Biochemist: The target is a PilZ domain-containing protein from Skermanella, possibly just one domain of it, and the binder is a nanobody, numbered sequentially along its chain.

Target: MPTETRQLVFTDDEVTAALAAHNRMSQSRLFVGRIVSCRVRPGDDPAVDLTLRHETTGGTYQLAFGADVVGPALIRYCLEINIPLPRRGRKGFLTVQGRIAMTVTLEPHADPVC

Starting nanobody: QVQLVESGGGLVQAGGSLTLSCVASGRTFSTYSMGWFRQAPGKEREFVAAIHRKYTATNYADSVKGRFTISRDDAKNTVYLQMNSLKPEETAVYYCAASRTRHVPTLEEDFDYWGQGTQVTVSS

Here is the predicted structure of the unmutated complex.
């Protein structure tokens, strides 16, 4: 049975929006300050570097977030803008030409007896 | 309440590497974000790196990015600072610190508990 995979590629602005919304709506706020820029680091385990401005000092600092933060934020972003995501699917993350992409893999329904 | 004990400091040549360790006492290590600070003689204590208590989230001072790596091992109640390509100006007492904040700590006032420090000396 063939396996089907979708790939959703996000712009840096979309990643920024997703992380900002996630941080505002979460009871577990992960960063303070305003997002100045967003940069995707490629690799086997991609990360996102946010440059942030402190509200009180006016200085900037940078946080690196892994997929365990970015993933839920992007899933919520898809739901908020009505991008359909299958309920039954493995989700993964990688980079495509410097952008974060979410993969959604659909397995066949059949459960063969071996 | 947590007590923090740093180790791994010493004398190293410029360009060399050291790994600092900080062992925390207490059953709630996993509830703290951890960080490293340093204080050179006659200077104010400065932020080096921080790692979130739960999520993959880190913060590094600009002067150490790409050369230093913070990591943690919750099973051993230990936070590490891998320091590569050390420079003489990085000679300082290095302090481990623990934070109760929910966000990734970024400022000295975000940290509630402090170790007594370990000396790192980088010779030219």
């Amino acid at each position: 049975m063939p396996t089907e995979t979708r790939q959703l590629v996000f712009t840096d602005d979309e990643v920024t929006a997703a992380l900002a919304a996630h941080n505002r709506m979460s009871q577990s706020r992960l960063f303070v300050g305003r997002i100045v820029s967003c940069r995707v680091r490629p690799g086997d385990d991609p990360a996102v570097d946010l440059t942030l401005r402190h509200e009180t000092t006016g200085g900037t600092y940078q946080l690196a977030f892994g997929a365990d933060v970015v993933g839920p934020a992007l899933i919520r972003y898809c739901l908020e803008i009505n991008i359909p995501l299958p309920r039954r699917g493995r989700k993964g993350f990688l980079t495509v030409q410097g952008r974060i992409a979410m993969t959604v893999t659909l397995e066949p329904h059949a459960d063969p007896v071996c | 309440q947590v007590q923090l004990v740093e180790s791994g400091g010493g004398l190293v040549q410029a360009g060399g590497s050291l790994t600092l360790s900080c062992v925390a006492s207490g059953r709630t290590f996993s509830t703290y974000s951890m960080g490293w600070f340093r204080q050179a003689p006659g200077k104010e204590r400065e932020f080096v790196a921080a790692i979130h208590r739960k999520y993959t989230a880190t913060n590094y001072a600009d002067s150490v990015k790409g050369r230093f790596t913070i990591s943690r091992d919750d099973a051993k109640n230990t936070v590490y600072l891998q320091m590569n390509s050390l420079k003489p100006e990085e000679t300082a007492v290095y302090y481990c610190a623990a934070s109760r904040t929910r966000h990734v700590p970024t400022l000295e006032e975000d940290f509630d508990y402090w170790g007594q420090g370990t000396q790192v000396t980088v010779s030219s």

How does the starting design sit?

Structural biologist: Every structure and outcome here is computed, with no measurement behind it. In CDR2, the binder's Thr56 and Thr58 make backbone hydrogen bonds with the target's Gly66 and Ala64, while its Tyr55 rests against the target's Leu30, Asp68 and Val69. In CDR3, the binder's His103 and Val104 lie along the target loop around Leu30, and its Thr106 and Leu107 reach the target's His54.

Biochemist: The first step is K54Y, in CDR2. What happens to predicted affinity?

Structural biologist: It falls sharply. The binder's Lys54 only grazes the target's Asp68, yet with tyrosine no reliable pose emerges. Losing a positive charge near that acid may matter, but so faint a contact hardly explains the drop. Lysine stays.

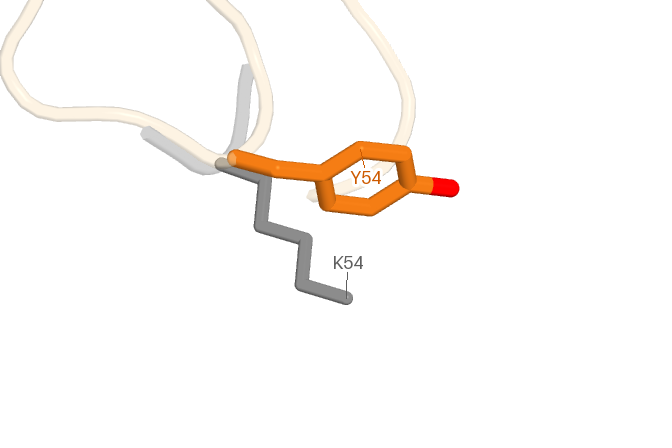
K54Y overlaid on the earlier pose, with no target residue near enough to draw; close-ups show old side chains in gray, new ones in orange and target residues in blue. These views use one predicted model apiece and draw its polar contacts as dashes; the discussion ignores those that don't recur across predictions.

Biochemist: Would Y55K with T56E make a stronger or a weaker candidate?

Structural biologist: Much weaker, the predictions suggest, and the binder can't be placed with confidence. Its Tyr55 covers the target's Leu30 and Val69, and its Thr56 hydrogen-bonds to the target's Asp68. Lysine would bring charge to a greasy patch, and glutamate would put acid beside acid. Either could be responsible, and neither is kept.

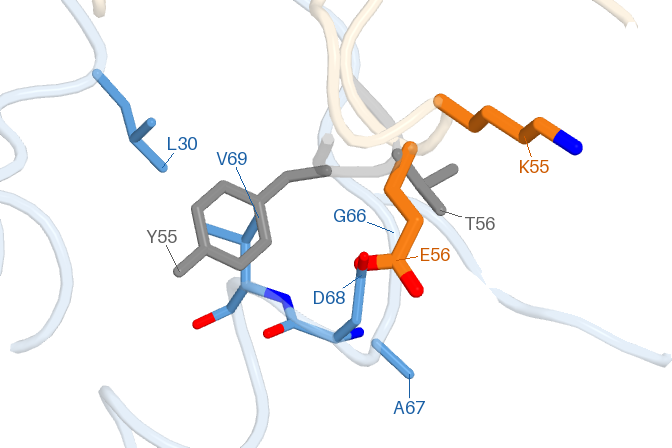
Y55K and T56E overlaid on the earlier pose, near the target's Leu30, Gly66, Asp68 and Val69.

Biochemist: Would you expect L107T to help the binder engage the target?

Structural biologist: No, predicted engagement is about the same. The binder's Leu107 leans on the target's His54, whereas the shorter threonine makes no lasting contact. That leucine contact apparently contributes little here. We continue with the starting design.

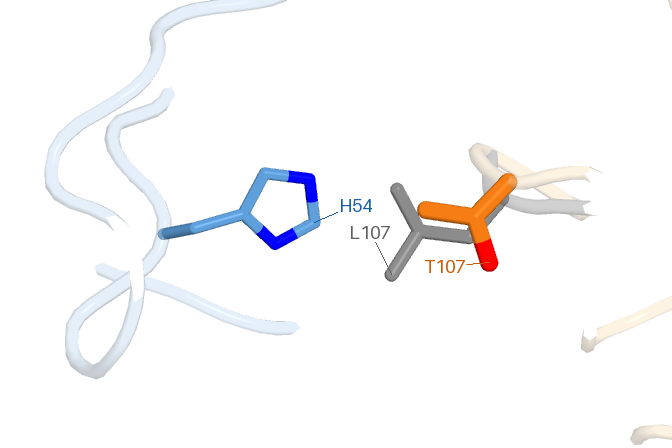
L107T beside the target's His54.

Biochemist: Is V104L predicted to bind more strongly than the best design so far?

Structural biologist: No, more weakly. The binder's Val104 makes a backbone hydrogen bond with the target's Leu30 and nestles against its Leu63. With leucine the pose becomes uncertain. Both side chains are hydrophobic, so I suspect shape: compact, beta-branched valine suits an extended backbone, and leucine may crowd the site. Valine remains.

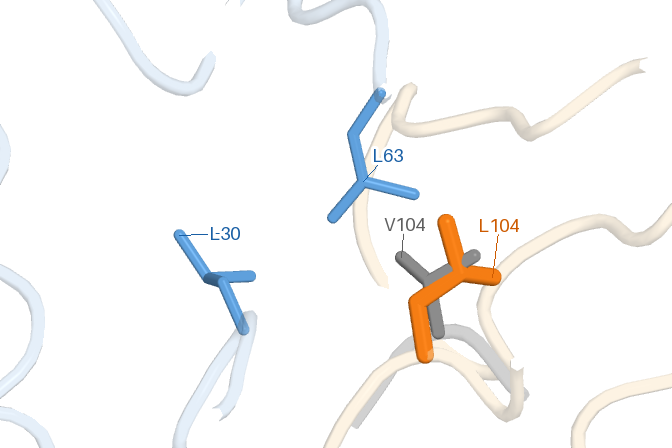
V104L with the target's Leu30 and Leu63.

Biochemist: How does predicted affinity change with N59L?

Structural biologist: It drops a long way. The binder's Asn59 sits against the target's Leu63, which might seem to invite a hydrophobic partner, but the leucine variant has no dependable pose. Perhaps its bulky, nonpolar tip fits poorly so close to the target's strand. The substitution is set aside.

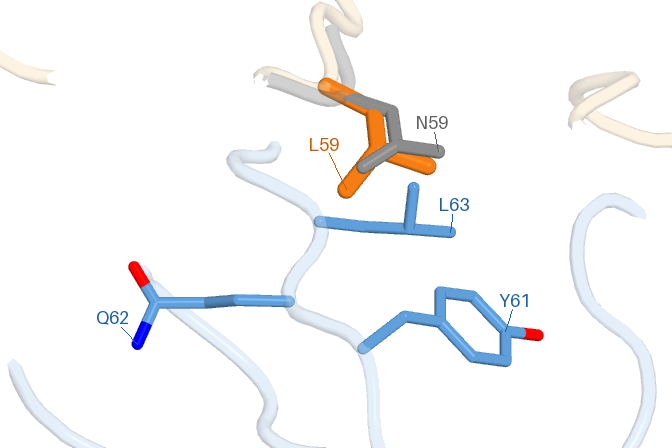
N59L overlaid on the earlier pose, beside the target's Tyr61, Gln62 and Leu63.

Biochemist: Take R102D and T106D together. A stronger candidate or a weaker one?

Structural biologist: Far weaker, by prediction. The binder's Arg102 hydrogen-bonds to the backbone of the target's Gln27, and its Thr106 lies against the target's His54 and Tyr61. With the aspartates, no convincing arrangement is found. Burying a carboxylate against those rings could be costly, but this step can't separate the substitutions. Both are dropped.

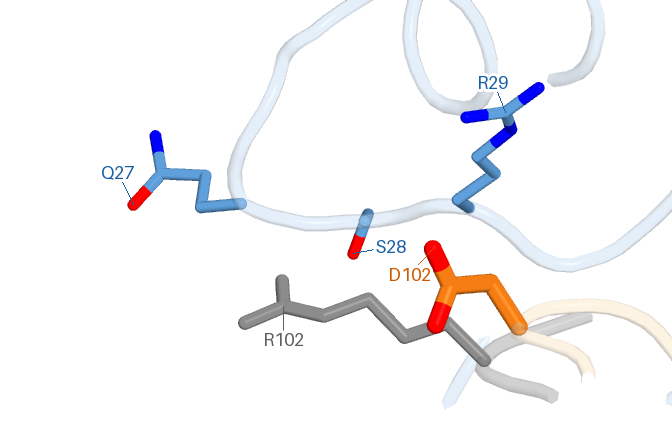
R102D near the target's Gln27, Ser28 and Arg29.

Biochemist: Should T56R with H103V help engagement?

Structural biologist: No, the pair is expected to hinder it. The binder's Arg56 forms a salt bridge with the target's Asp45 and still touches Gly66, but loses threonine's hydrogen bonds to Gly66 and Asp68. Its Val103 keeps histidine's contacts with the target's Leu30, Phe31 and Val32, adding Arg29. The lost hydrogen bonds may outweigh the gains, though valine could share the blame. Neither carries forward.

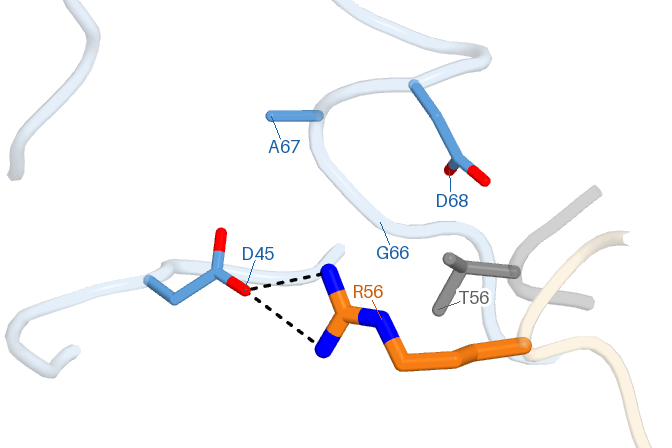
T56R with the target's Asp45, Gly66 and Asp68.

Biochemist: Does T56P give a stronger predicted binder than the best design so far?

Structural biologist: No, a much weaker one, without a trustworthy pose. The binder's Thr56 uses its backbone and its hydroxyl to hold the target's Gly66 and Asp68. Proline has neither an amide hydrogen nor a hydroxyl, and it restricts the backbone, so it probably can't reproduce that network. Threonine stays.

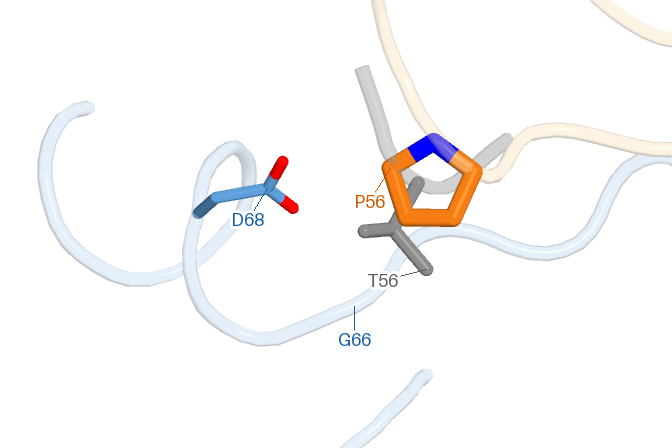
T56P beside the target's Gly66 and Asp68.

Biochemist: What does R102E do to predicted affinity?

Structural biologist: It rises. The binder gives up arginine's hydrogen bond to the backbone of the target's Gln27, and glutamate merely brushes the loop from Gln27 to Leu30. Direct contacts don't explain the gain, though an acid may be more comfortable than a base near the target's Arg29. This becomes the best design so far, and it suggests that negative charge at 102 wasn't in itself the problem with the aspartate pair.

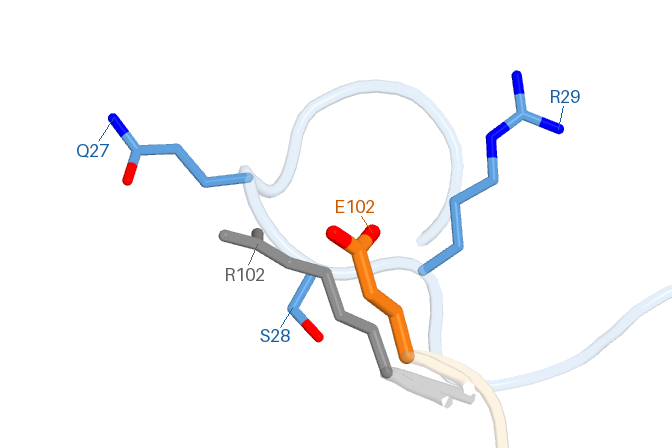
R102E near the target's Gln27, Ser28 and Arg29.

Biochemist: From there, would E102I with L107G be a stronger or a weaker candidate?

Structural biologist: Weaker, it seems from the prediction. The binder's Ile102, like glutamate, only skims the target's loop. Its Leu107 touches the target's His54 and Thr57 in this design, and glycine keeps neither contact. The lost charge, the lost packing or a floppier CDR3 could each contribute. We keep Glu102 and Leu107.

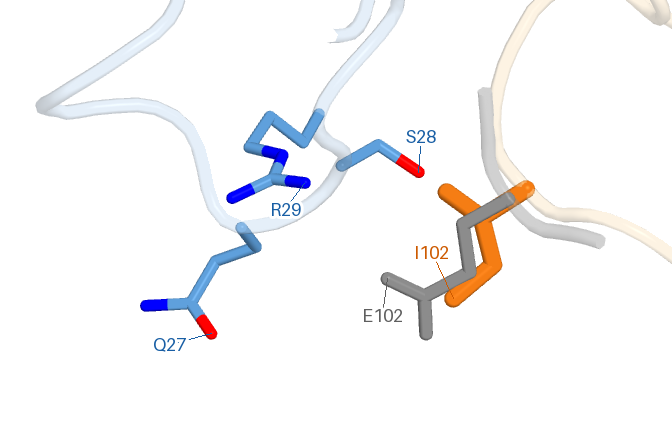
E102I near the target's Gln27, Ser28 and Arg29.

Biochemist: Would you expect Y55K alone to help?

Structural biologist: No, it should hinder engagement severely. The ring of the binder's Tyr55 rests on the target's Leu30 and Val69, and with lysine the model finds no settled pose. A broad ring probably covers that hydrophobic surface in a way a flexible, charged chain can't, even with the target's Asp68 nearby. This substitution could by itself account for the earlier result with T56E. Tyrosine is retained.

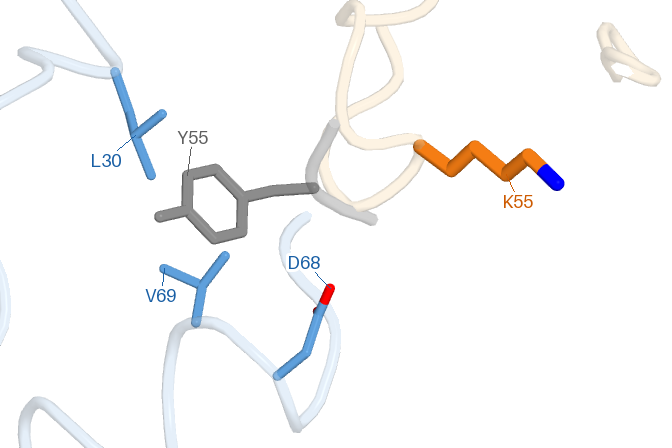
Y55K overlaid on the earlier pose, with the target's Leu30, Asp68 and Val69.

Biochemist: Is T56S predicted to bind more tightly than the best design so far?

Structural biologist: No, less tightly. The binder's Ser56 preserves the hydrogen bonds to the target's Gly66 and Asp68, but loses the packing against Gly66. Threonine's methyl group therefore seems to matter, perhaps by filling space and steadying the hydroxyl. Serine isn't adopted.

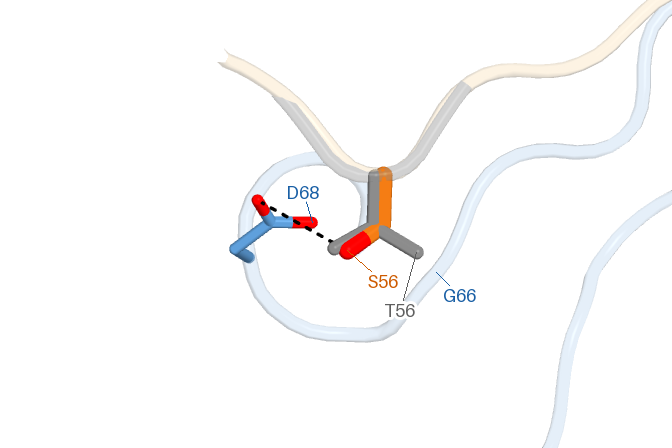
T56S beside the target's Gly66 and Asp68.

Biochemist: And the change in predicted affinity with N59S?

Structural biologist: It goes up. Where the binder's Asn59 presses on the target's Leu63, serine hydrogen-bonds to the backbone of the target's Gln62. Elsewhere, the binder's Leu107 loses touch with the target's Thr57. Given the leucine result at 59, a smaller side chain may simply fit better here, with the new bond a possible bonus. Ser59 joins Glu102 in the best design so far.

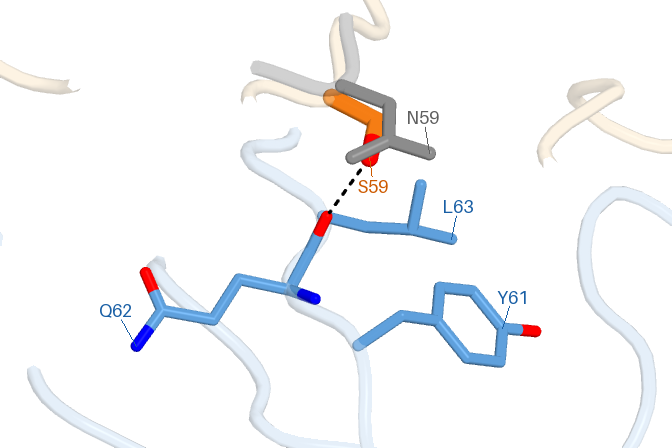
N59S with the target's Tyr61, Gln62 and Leu63.

Biochemist: Would L107M make a stronger or a weaker candidate?

Structural biologist: Neither; it looks equivalent in the predictions. Methionine at the binder's position 107 lies against the target's His54 just as leucine does. As with threonine, the position appears tolerant. Leucine stays for the next step.

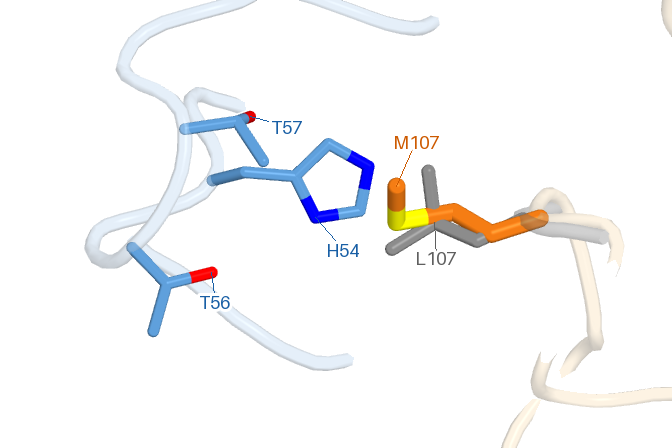
L107M near the target's His54, Thr56 and Thr57.

Biochemist: Do you expect S59G with L107I to help engagement?

Structural biologist: Yes, together they should help. The binder's Gly59 gives up serine's hydrogen bond and only lightly touches the target's Gln62 and Leu63. Its Ile107 keeps the contact with the target's His54 and regains Thr57. Glycine may ease the approach to the strand, or isoleucine may pack better; neither can be credited alone. Both enter the best design so far.

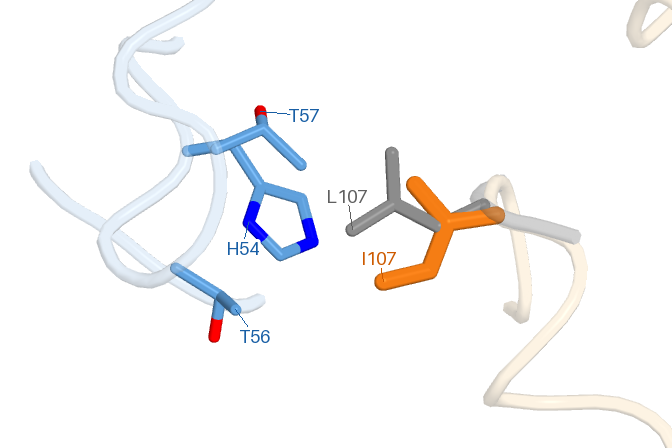
L107I near the target's His54, Thr56 and Thr57.

Biochemist: Is T106D on its own a stronger predicted binder than that design?

Structural biologist: No, far weaker. Aspartate still touches the target's Tyr61, as the binder's Thr106 does. But the binder's Ile107 comes away from the target's His54 and Thr57, and its Tyr55 from the target's Asp68. I infer that a charge against that ring unsettles the wider interface, which also fits the earlier aspartate pair. Threonine is kept.

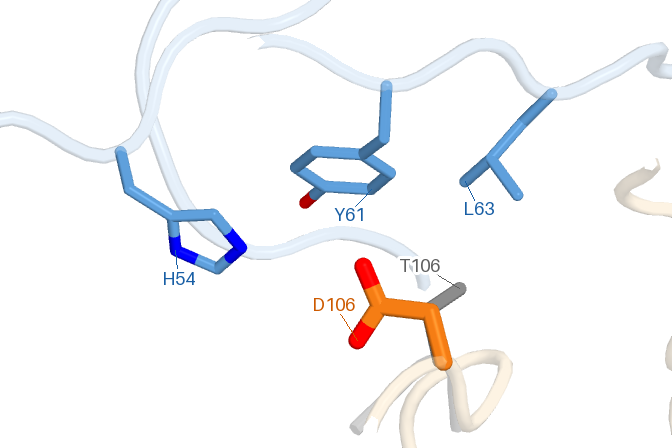
T106D with the target's His54, Tyr61 and Leu63.

Biochemist: Which design is best overall?

Structural biologist: The one carrying N59G, R102E and L107I. It is predicted to bind far better than the start, and its modelled interface is confident.

Final nanobody: QVQLVESGGGLVQAGGSLTLSCVASGRTFSTYSMGWFRQAPGKEREFVAAIHRKYTATGYADSVKGRFTISRDDAKNTVYLQMNSLKPEETAVYYCAASRTEHVPTIEEDFDYWGQGTQVTVSS

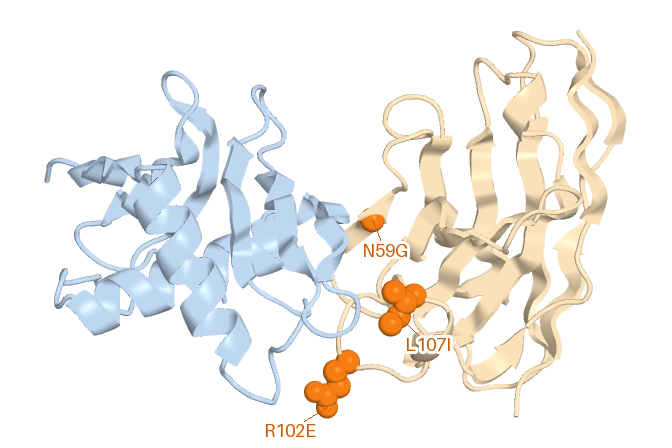
The final complex, with the target in pale blue, the binder in pale orange and the positions changed from the start as orange spheres.

Biochemist: So what does this target want from a binder?

Structural biologist: The predictions favor backbone pairing supported by closely fitted side chains. In the binder's CDR2, Thr56 and Thr58 pair with the target's Gly66 and Ala64. Threonine suits 56, offering a hydroxyl to the target's Asp68 and a methyl for packing, while Tyr55 supplies a ring over the target's Leu30 and Val69. In CDR3, His103 and Val104 pair with the target's Arg29 and Leu30, with compact valine against its Leu63, and neutral Thr106 meets its Tyr61.

Around that core, they favor a small residue at the binder's 59, glutamate over arginine at 102, and keeping lysine at 54. Position 107 is more forgiving, with isoleucine in the best combination. They argue against tyrosine at 54, lysine at 55, replacing Thr56 even with serine, leucine at 59 or 104, and aspartate at 106.